Interviewer: What is the target, and where is the site?

Designer: It is the sulfur carrier subunit of molybdopterin synthase from a Planctomycetaceae bacterium. The site spans strands and adjoining loops, mixing nonpolar and charged side chains.

Interviewer: The target sequence is: MPRVFIPAPARDLTGGLVELDVEAVSVRRLIESLETRFPGFRDRVLEEGDLKPGLRIAIDGHISAMGLLSRLEPESEVHFLTAVGGG

The starting antibody Fv is: VH: EVQLQESGPSLVKPSQTLSLTCSVTGDPSIFSNDNWIRKFPGNKLEYMGYILIMRKPHYNPSLESRISITRDTSKNQYYLQLNSVTTEDTATYFCARDDLLTGREYWGQGTTLTVSS VL: QAVVTQESALTTSPGETVTLTCRSSTGTVSDGPNNNWVQEKPDHLFTGLIGGEGVRLPGVPARFSGSLIGDKAALTITGAQTEDEAIYFCALKYSKHRVFGGGTKLTVL

The two are predicted to dock like this:
Amino acid sequence: MPRVFIPAPARDLTGGLVELDVEAVSVRRLIESLETRFPGFRDRVLEEGDLKPGLRIAIDGHISAMGLLSRLEPESEVHFLTAVGGG
Amino acid sequence: EVQLQESGPSLVKPSQTLSLTCSVTGDPSIFSNDNWIRKFPGNKLEYMGYILIMRKPHYNPSLESRISITRDTSKNQYYLQLNSVTTEDTATYFCARDDLLTGREYWGQGTTLTVSS
Amino acid sequence: QAVVTQESALTTSPGETVTLTCRSSTGTVSDGPNNNWVQEKPDHLFTGLIGGEGVRLPGVPARFSGSLIGDKAALTITGAQTEDEAIYFCALKYSKHRVFGGGTKLTVL
């Protein structure tokens, strides 16, 4: 199962869990599975069906270019990253 | 600007441990994937392994029994150890960083290591 | 063990379009997150060009593009320039491990 690392803004929804294994074949499916288990998760990472501005996803150490459509493998490690604002 | 610099010995004897340091300047980011790659005589590249953020490293299976990659985020450095070296470990060693916030990839200039009696 | 195969050498001319390919011994190359291309110029100057999912990395000239052609990964240089003379390596991901190809020496005459 993919291993997902929970973003800080959503850790109140997961009871402080930092990481867990989630069955998913894509980033979109991963977010839906997390929403099912932790109601409200989708709203912490999505805005109008897309990733929130400034939110990035890394899969196995590489920034996802396809976003929600990015494919996941059984051993994938998924990080939600917040881009630090500023100039 | 971001710079990566490999440092360590240029000569190591067989059976000893190779230890290299990658020092990163100009990028204080803690959100990075930090890699080690080596280039053999004859221009063949080998991916050695990586360490992602604050997680366990992942290694090339052929090196797994003798490789260690660690990171010190307070110094913005990461390290390669390779135990029980032989002459087949003679190569130029590179560090490379994937910055997960910008998507940029940075490479060091490489350091040549010779394993010889 | 997976073997990644590239053309050993290709020759092109300034302004021409050239395509380099990268083939996996295990079968069809997918557009997964880790079909990477890097450029090596003299004195071990490595520059990342194409990251996962065939996407050009920030700061890389627009003439470089990554794609899939048939069962292979491909790097296309549209309008090659003399400074593009270099060795180009692809890397394909197998689980958590990457395997580099042997490199393609591109000559621009």

How should I read the comparisons?

Designer: Every structure and outcome is computed, with binding judged by a model's score for the interface and never measured. H: and L: mark the binder's heavy and light chains, and target residues have no prefix. Numbering is sequential along each chain. Each mutant is compared with the parent sequence, the best design so far.

Interviewer: What comes of valine in place of H:Phe31, phenylalanine in place of H:Leu101 and arginine in place of L:Lys96?

Designer: This mutant is predicted to bind more tightly and becomes the parent sequence. H:Val31 keeps Leu81 and adds Gly85, while H:Phe101 retains the backbone hydrogen bond to Arg56 and reaches Ala83. L:Arg96 gives up the salt bridge to Asp60 but holds the one to Glu77. Broader packing may explain the gain, though no edit is isolated.

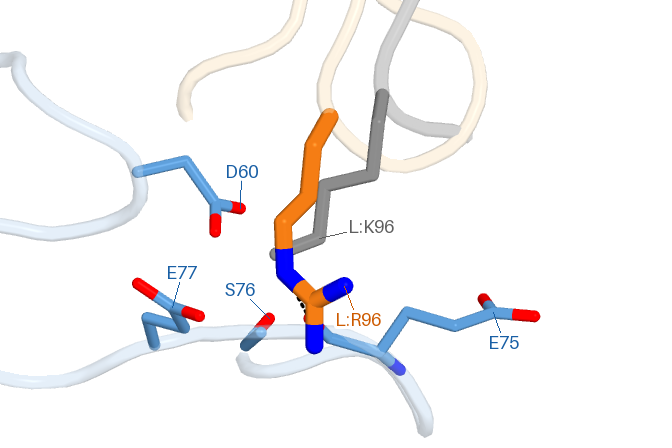
Arginine (orange) in place of L:Lys96 (gray), with target Asp60, Glu75 and Glu77 in blue. The close-ups each come from a single predicted structure, whose polar contacts are dashed; a bond that most other predictions lack is treated as absent in the text.

Interviewer: And tyrosine in place of H:Ile53, lysine in place of L:Gly32 and tyrosine in place of L:Asn34?

Designer: They are computed to be favorable and carry forward. L:Asn34 only grazes Glu73, whereas the tyrosine rests against His62, a plausible partner for an aromatic ring. H:Tyr53 trades a faint contact with Leu81 for one with Val84, and L:Lys32 just reaches Glu73.

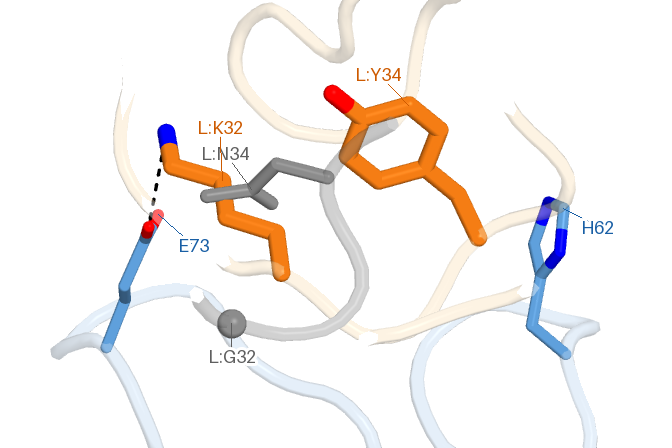
Tyrosine in place of L:Asn34 and lysine in place of L:Gly32 near His62 and Glu73, with the old binder overlaid on the new pose.

Interviewer: What about alanine in place of H:Val31, asparagine in place of H:Leu100 and aspartate in place of H:Gly103?

Designer: That mutant is far inferior by the score. In the parent sequence, H:Val31 meets Leu81, Ala83 and Val84, H:Leu100 covers Ile63 and Leu81, and H:Gly103 skims Ile63. Smaller or polar replacements probably suit this nonpolar patch poorly, but the mutant has no reliable modelled placement to confirm that.

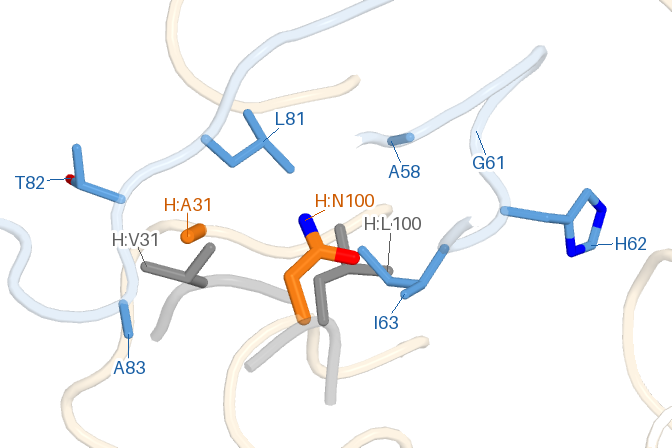
Asparagine in place of H:Leu100 and alanine in place of H:Val31, with Ile63, Leu81 and Ala83.

Interviewer: Glycine in place of H:Arg55, with leucine in place of L:Asn35?

Designer: The pair is computed to be unfavorable. H:Arg55 lies against His79 and hydrogen bonds to it, despite the like charge of Arg11 nearby, and glycine loses that hold. Neither residue at L:35 steadily touches the target, so the missing arginine is the likelier cause.

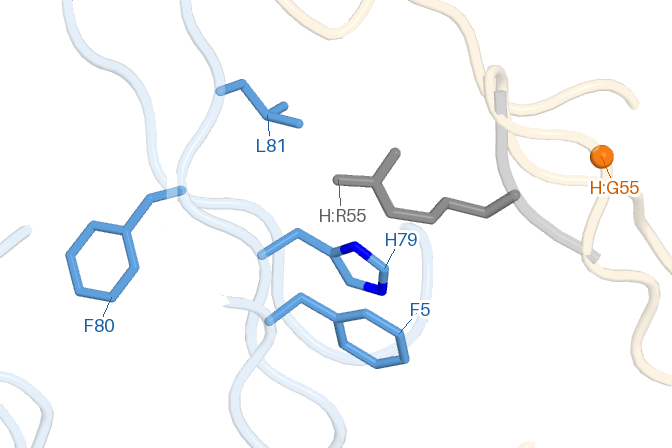
Glycine in place of H:Arg55, with Phe5, His79 and Phe80.

Interviewer: How about glutamine in place of H:Asp27, asparagine in place of H:Val31 and histidine in place of L:Pro33?

Designer: Binding is predicted to be weaker. H:Asn31 gains a hydrogen bond to the Thr82 backbone but surrenders valine's nonpolar contacts, possibly a poor exchange. The other edits remove glancing contacts with Gly87 and Arg71.

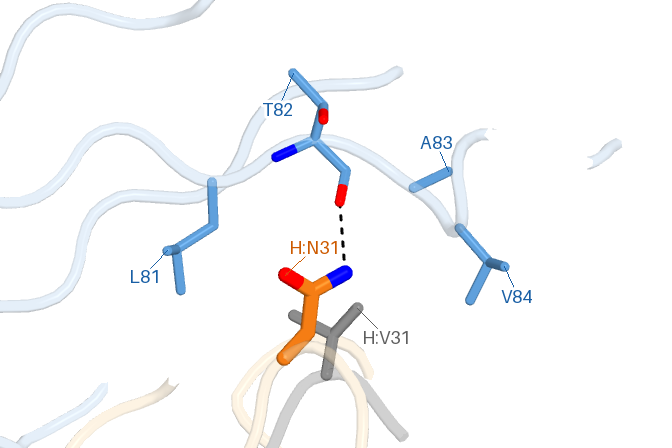
Asparagine in place of H:Val31, with Leu81, Thr82, Ala83 and Val84.

Interviewer: What of glycine in place of L:Tyr34, alanine in place of L:Asn35 and tryptophan in place of L:Arg98?

Designer: By the score it is about even, so the parent sequence stays. His62 loses the tyrosine contact and the arginine's hydrogen bond, but the broad ring of L:Trp98 lies against it and may compensate. L:35 remains off the interface.

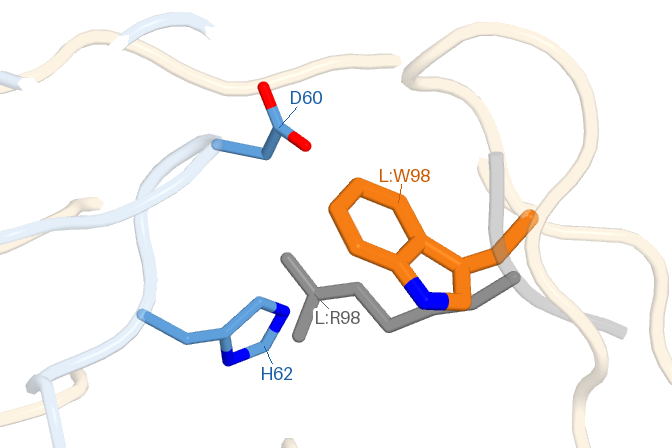
Tryptophan in place of L:Arg98, with Asp60 and His62.

Interviewer: And asparagine in place of both H:His58 and L:Ser95?

Designer: This mutant is superior by the score and becomes the parent sequence. Hydrogen bonds from H:58 to Glu77 and from L:95 to Glu75 fade to marginal contacts, so the local changes don't explain the gain. Elsewhere, H:Phe101 spreads onto Gly54 and Thr82, which may contribute.

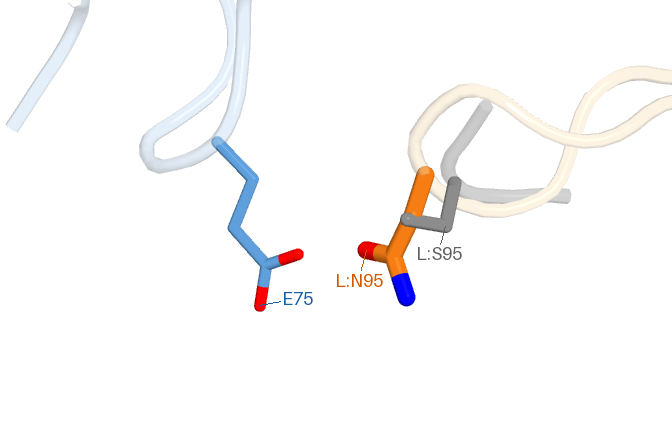
Asparagine in place of L:Ser95, with Glu75.

Interviewer: What happens with leucine in place of H:Phe101, threonine in place of L:Tyr34 and alanine in place of L:Val55?

Designer: The mutant is predicted to bind much more weakly. H:Phe101 spans Gly54, Arg56, Thr82 and Ala83, whereas leucine keeps only Ala83. L:Thr34 loses His62, and L:Ala55 hardly reaches valine's partner, Ala65. Every side chain shrinks, so the cost may be shared.

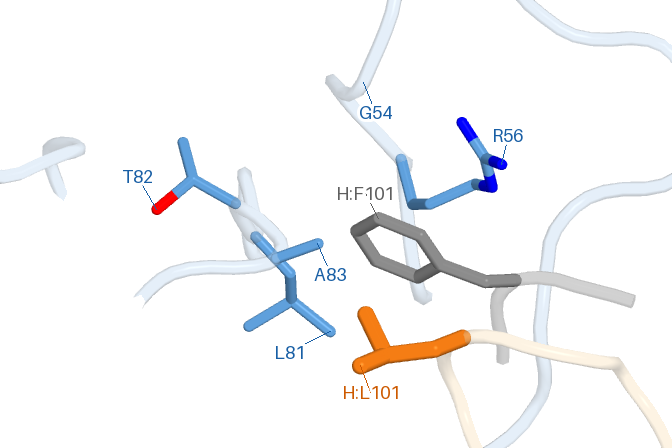
Leucine in place of H:Phe101, with Gly54, Arg56, Thr82 and Ala83.

Interviewer: Isoleucine in place of H:Leu52, with phenylalanine in place of L:Gly52?

Designer: Together they are inferior by the score. Isoleucine, which branches nearer the backbone, keeps His79 but loses Ala58. L:Phe52 presses against His62, which glycine only brushes, and the hydrogen bond from L:Lys93 to His62 disappears, perhaps through crowding.

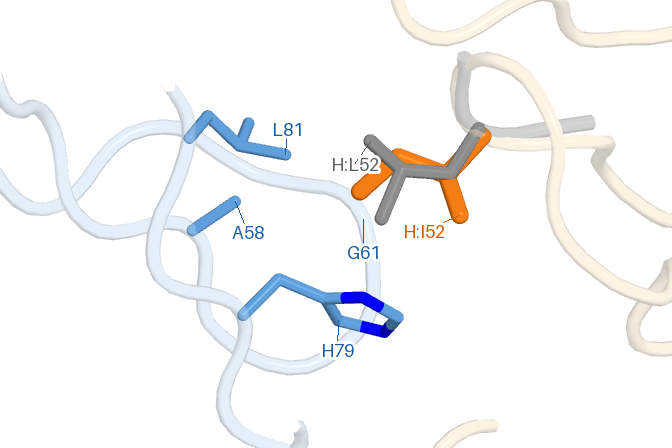
Isoleucine in place of H:Leu52, with Ala58 and His79.

Interviewer: What about threonine in place of H:Asn33, leucine in place of L:Glu53 and tyrosine in place of L:Lys93?

Designer: These are computed to be strongly unfavorable. H:Thr33 preserves the hydrogen bond to the Gly61 backbone. L:Leu53 still touches Met66 but cannot reproduce glutamate's hydrogen bonds to Ser70 and the backbone of Ala65 and Met66. L:Tyr93 keeps His62 but forfeits the Asp60 salt bridge. Those polar losses probably matter most.

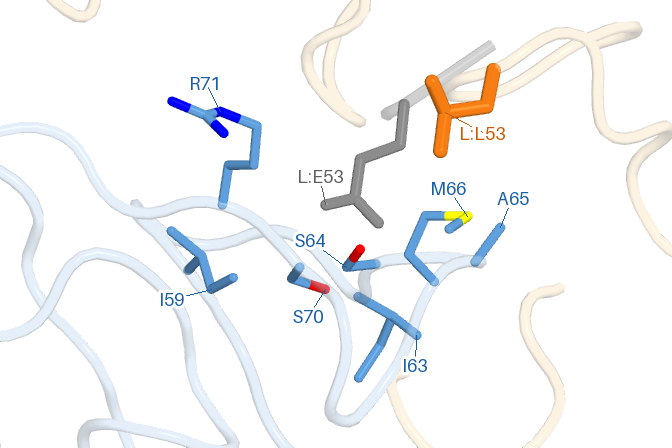
Leucine in place of L:Glu53, with Ala65, Met66 and Ser70.

Interviewer: And glycine in place of H:Arg55, arginine in place of L:Lys93 and tryptophan in place of L:Arg98?

Designer: Much weaker binding is predicted. L:Arg93 forms salt bridges to Asp60 and Glu77 but drops lysine's bond to His62. Glycine abandons His79, and tryptophan loses the hydrogen bond that L:Arg98 now makes to the Asp60 backbone. The binder also shifts, making blame hard to assign.

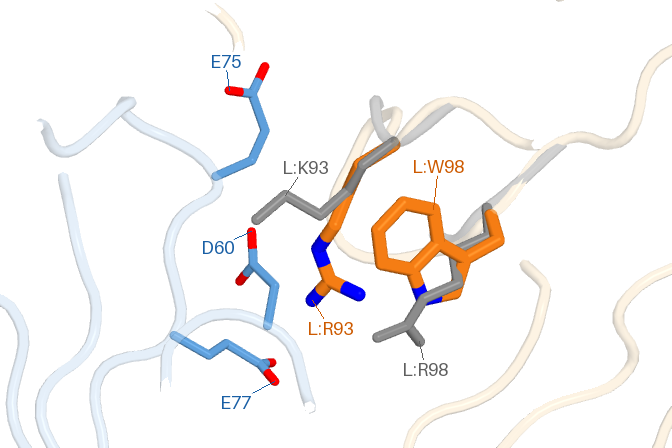
Arginine in place of L:Lys93 and tryptophan in place of L:Arg98 near Asp60, Glu75 and Glu77, with the old binder overlaid on the new pose.

Interviewer: How do serine in place of H:Asn33, isoleucine in place of H:Leu52 and arginine in place of L:Lys32 fare?

Designer: They are computed to be roughly neutral and are not kept. Serine maintains the Gly61 backbone bond, and neither residue at L:32 has a stable partner. H:Ile52 again loses Ala58, while H:Leu100 picks up Ala58 and His62. Isoleucine thus seems tolerable in some combinations.

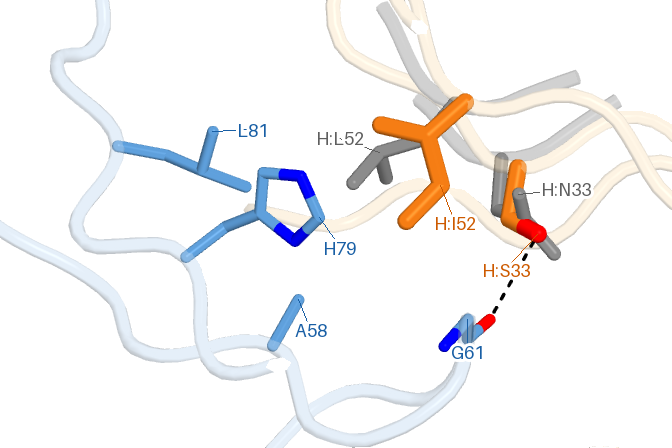
Isoleucine in place of H:Leu52 and serine in place of H:Asn33, with Ala58, Gly61 and His79.

Interviewer: Phenylalanine in place of H:Leu52, with leucine in place of H:Arg55?

Designer: By the score, that is far inferior. H:Phe52 adds Gly61 to leucine's contacts, but H:Leu55 lets go of His79, and light-chain hydrogen bonds to His62 and Asp60 vanish. The larger ring may disturb its neighbors, compounding the loss of arginine.

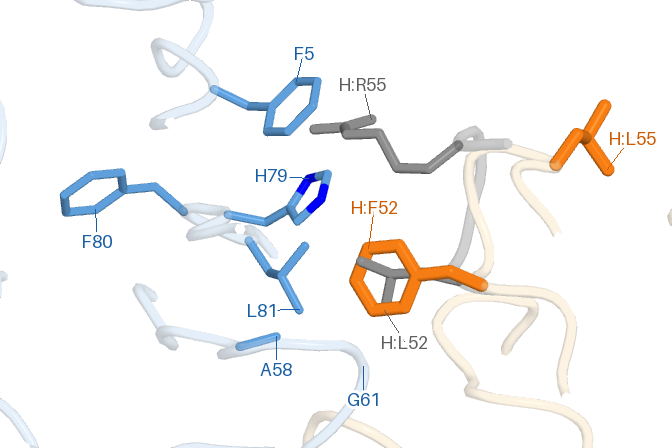
Phenylalanine in place of H:Leu52 and leucine in place of H:Arg55, with Ala58, Gly61 and His79.

Interviewer: What of phenylalanine in place of both H:Leu100 and L:Tyr34, plus histidine in place of L:Arg98?

Designer: This mutant is predicted to bind more weakly. H:Phe100 keeps Ile63 and Leu81 and adds Arg56 and Ala58, but H:Phe101 loses Gly54 and Arg56, suggesting that the adjacent rings compete. L:Phe34 adds Ile59, and L:His98 bonds to His62 instead of the Asp60 backbone.

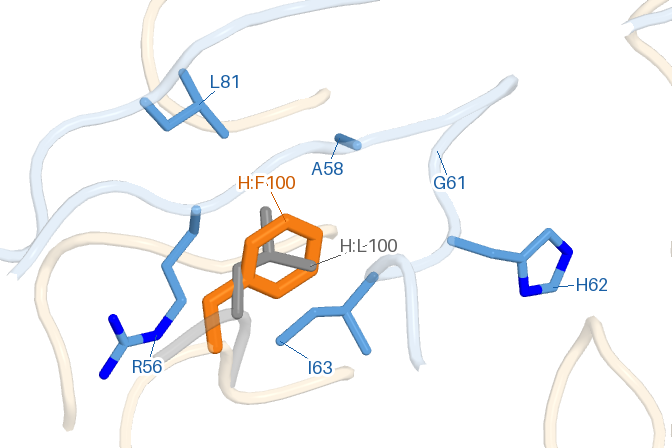
Phenylalanine in place of H:Leu100, with Arg56, Ala58, Ile63 and Leu81.

Interviewer: And phenylalanine in place of H:Tyr50, with isoleucine in place of both H:Leu52 and L:Arg98?

Designer: The combination is computed to be unfavorable. H:Tyr50 and L:Arg98 each hydrogen bond to the Asp60 backbone, which their nonpolar replacements cannot do. H:Ile52 loses Ala58, and the binder repositions, perhaps because those polar anchors are gone.

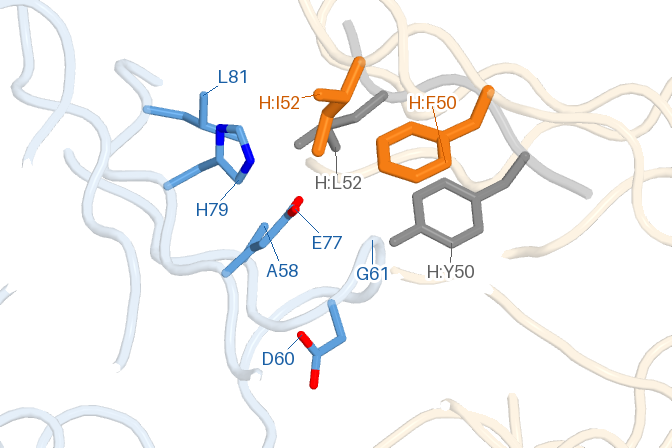
Isoleucine in place of H:Leu52 and phenylalanine in place of H:Tyr50, with Ala58, Asp60, Glu77 and His79.

Interviewer: Histidine in place of H:Lys56, with alanine in place of H:Asp99?

Designer: Tighter binding is predicted, and both edits carry forward. Lysine only grazes Glu77, whereas histidine hydrogen bonds to it and rests against Phe5, so a polar ring seems to suit this mixed surface. H:Asn58 also gains a bond to Glu77. H:99 has no stable target contact either way, though an indirect effect is possible.

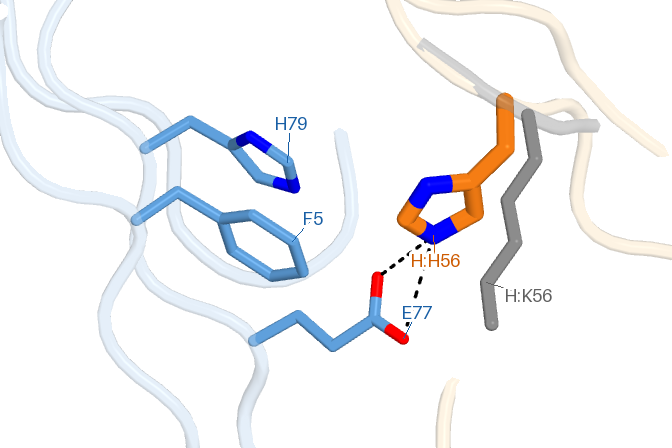
Histidine in place of H:Lys56, with Phe5, Glu77 and His79.

Interviewer: What about phenylalanine in place of H:Leu52 and histidine in place of L:Arg98?

Designer: That mutant is far inferior by the score. H:Phe52 gains Gly61 but loses Leu81, and L:His98 trades the Asp60 backbone bond for contact with His62. H:Val31 also comes away from Leu81 and Val84. The ring may again be too bulky, although it never appears as a lone edit.

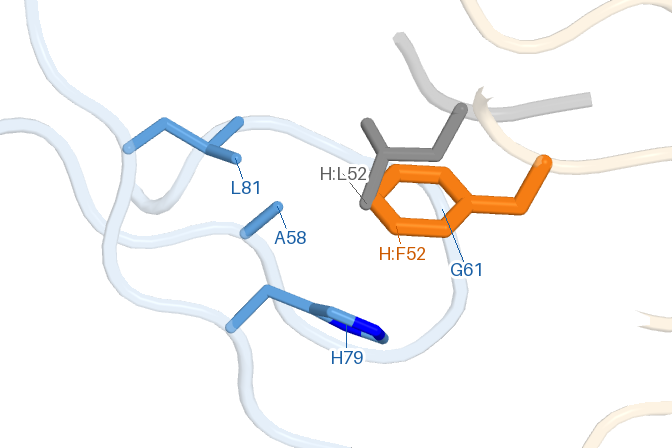
Phenylalanine in place of H:Leu52, with Ala58, Gly61, His79 and Leu81.

Interviewer: Which design is best overall?

Designer: The one that adds H:His56 and H:Ala99 to the retained H:Val31, H:Tyr53, H:Asn58, H:Phe101, L:Lys32, L:Tyr34, L:Asn95 and L:Arg96. It is predicted to bind far more tightly than the start, with a confidently modelled interface.

Its sequence is: VH: EVQLQESGPSLVKPSQTLSLTCSVTGDPSIVSNDNWIRKFPGNKLEYMGYILYMRHPNYNPSLESRISITRDTSKNQYYLQLNSVTTEDTATYFCARDALFTGREYWGQGTTLTVSS VL: QAVVTQESALTTSPGETVTLTCRSSTGTVSDKPYNNWVQEKPDHLFTGLIGGEGVRLPGVPARFSGSLIGDKAALTITGAQTEDEAIYFCALKYNRHRVFGGGTKLTVL

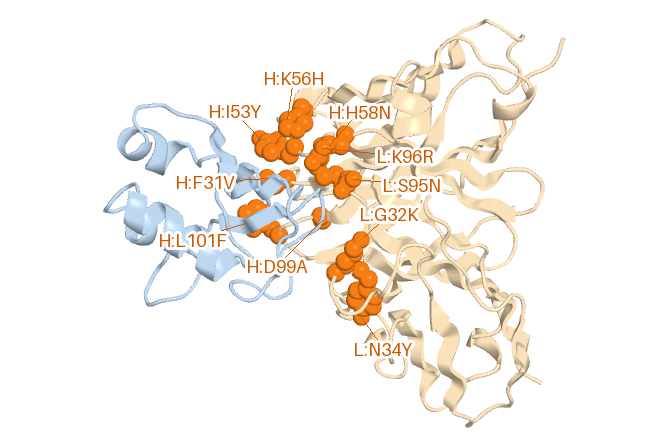
The whole final complex, with the target pale blue, the binder pale orange and side chains that differ from the start as orange spheres.

Interviewer: So what does this target want from a binder?

Designer: The predictions favor nonpolar side chains of fitting size: valine at H:31 against Leu81 and Val84, leucine at H:52 against Ala58 and His79, leucine at H:100 against Ile63, and phenylalanine at H:101 between Arg56 and Ala83.

Around these, they favor specific polar partners. H:Arg55 holds His79, H:His56 joins Phe5 and Glu77, and L:Glu53 accepts hydrogen bonds from the Ala65 loop. L:Lys93 and L:Arg96 complement acidic Asp60 and Glu77, while H:Tyr50, L:Arg98 and a small polar residue at H:33 bond to the backbone at Asp60 and Gly61.

Because the edits come in groups, each preference is an inference. Still, the predictions argue against polar residues at H:31 or H:100, phenylalanine at H:52 or H:100, and stripping the hydrogen-bonding groups from H:50, H:55 or L:53.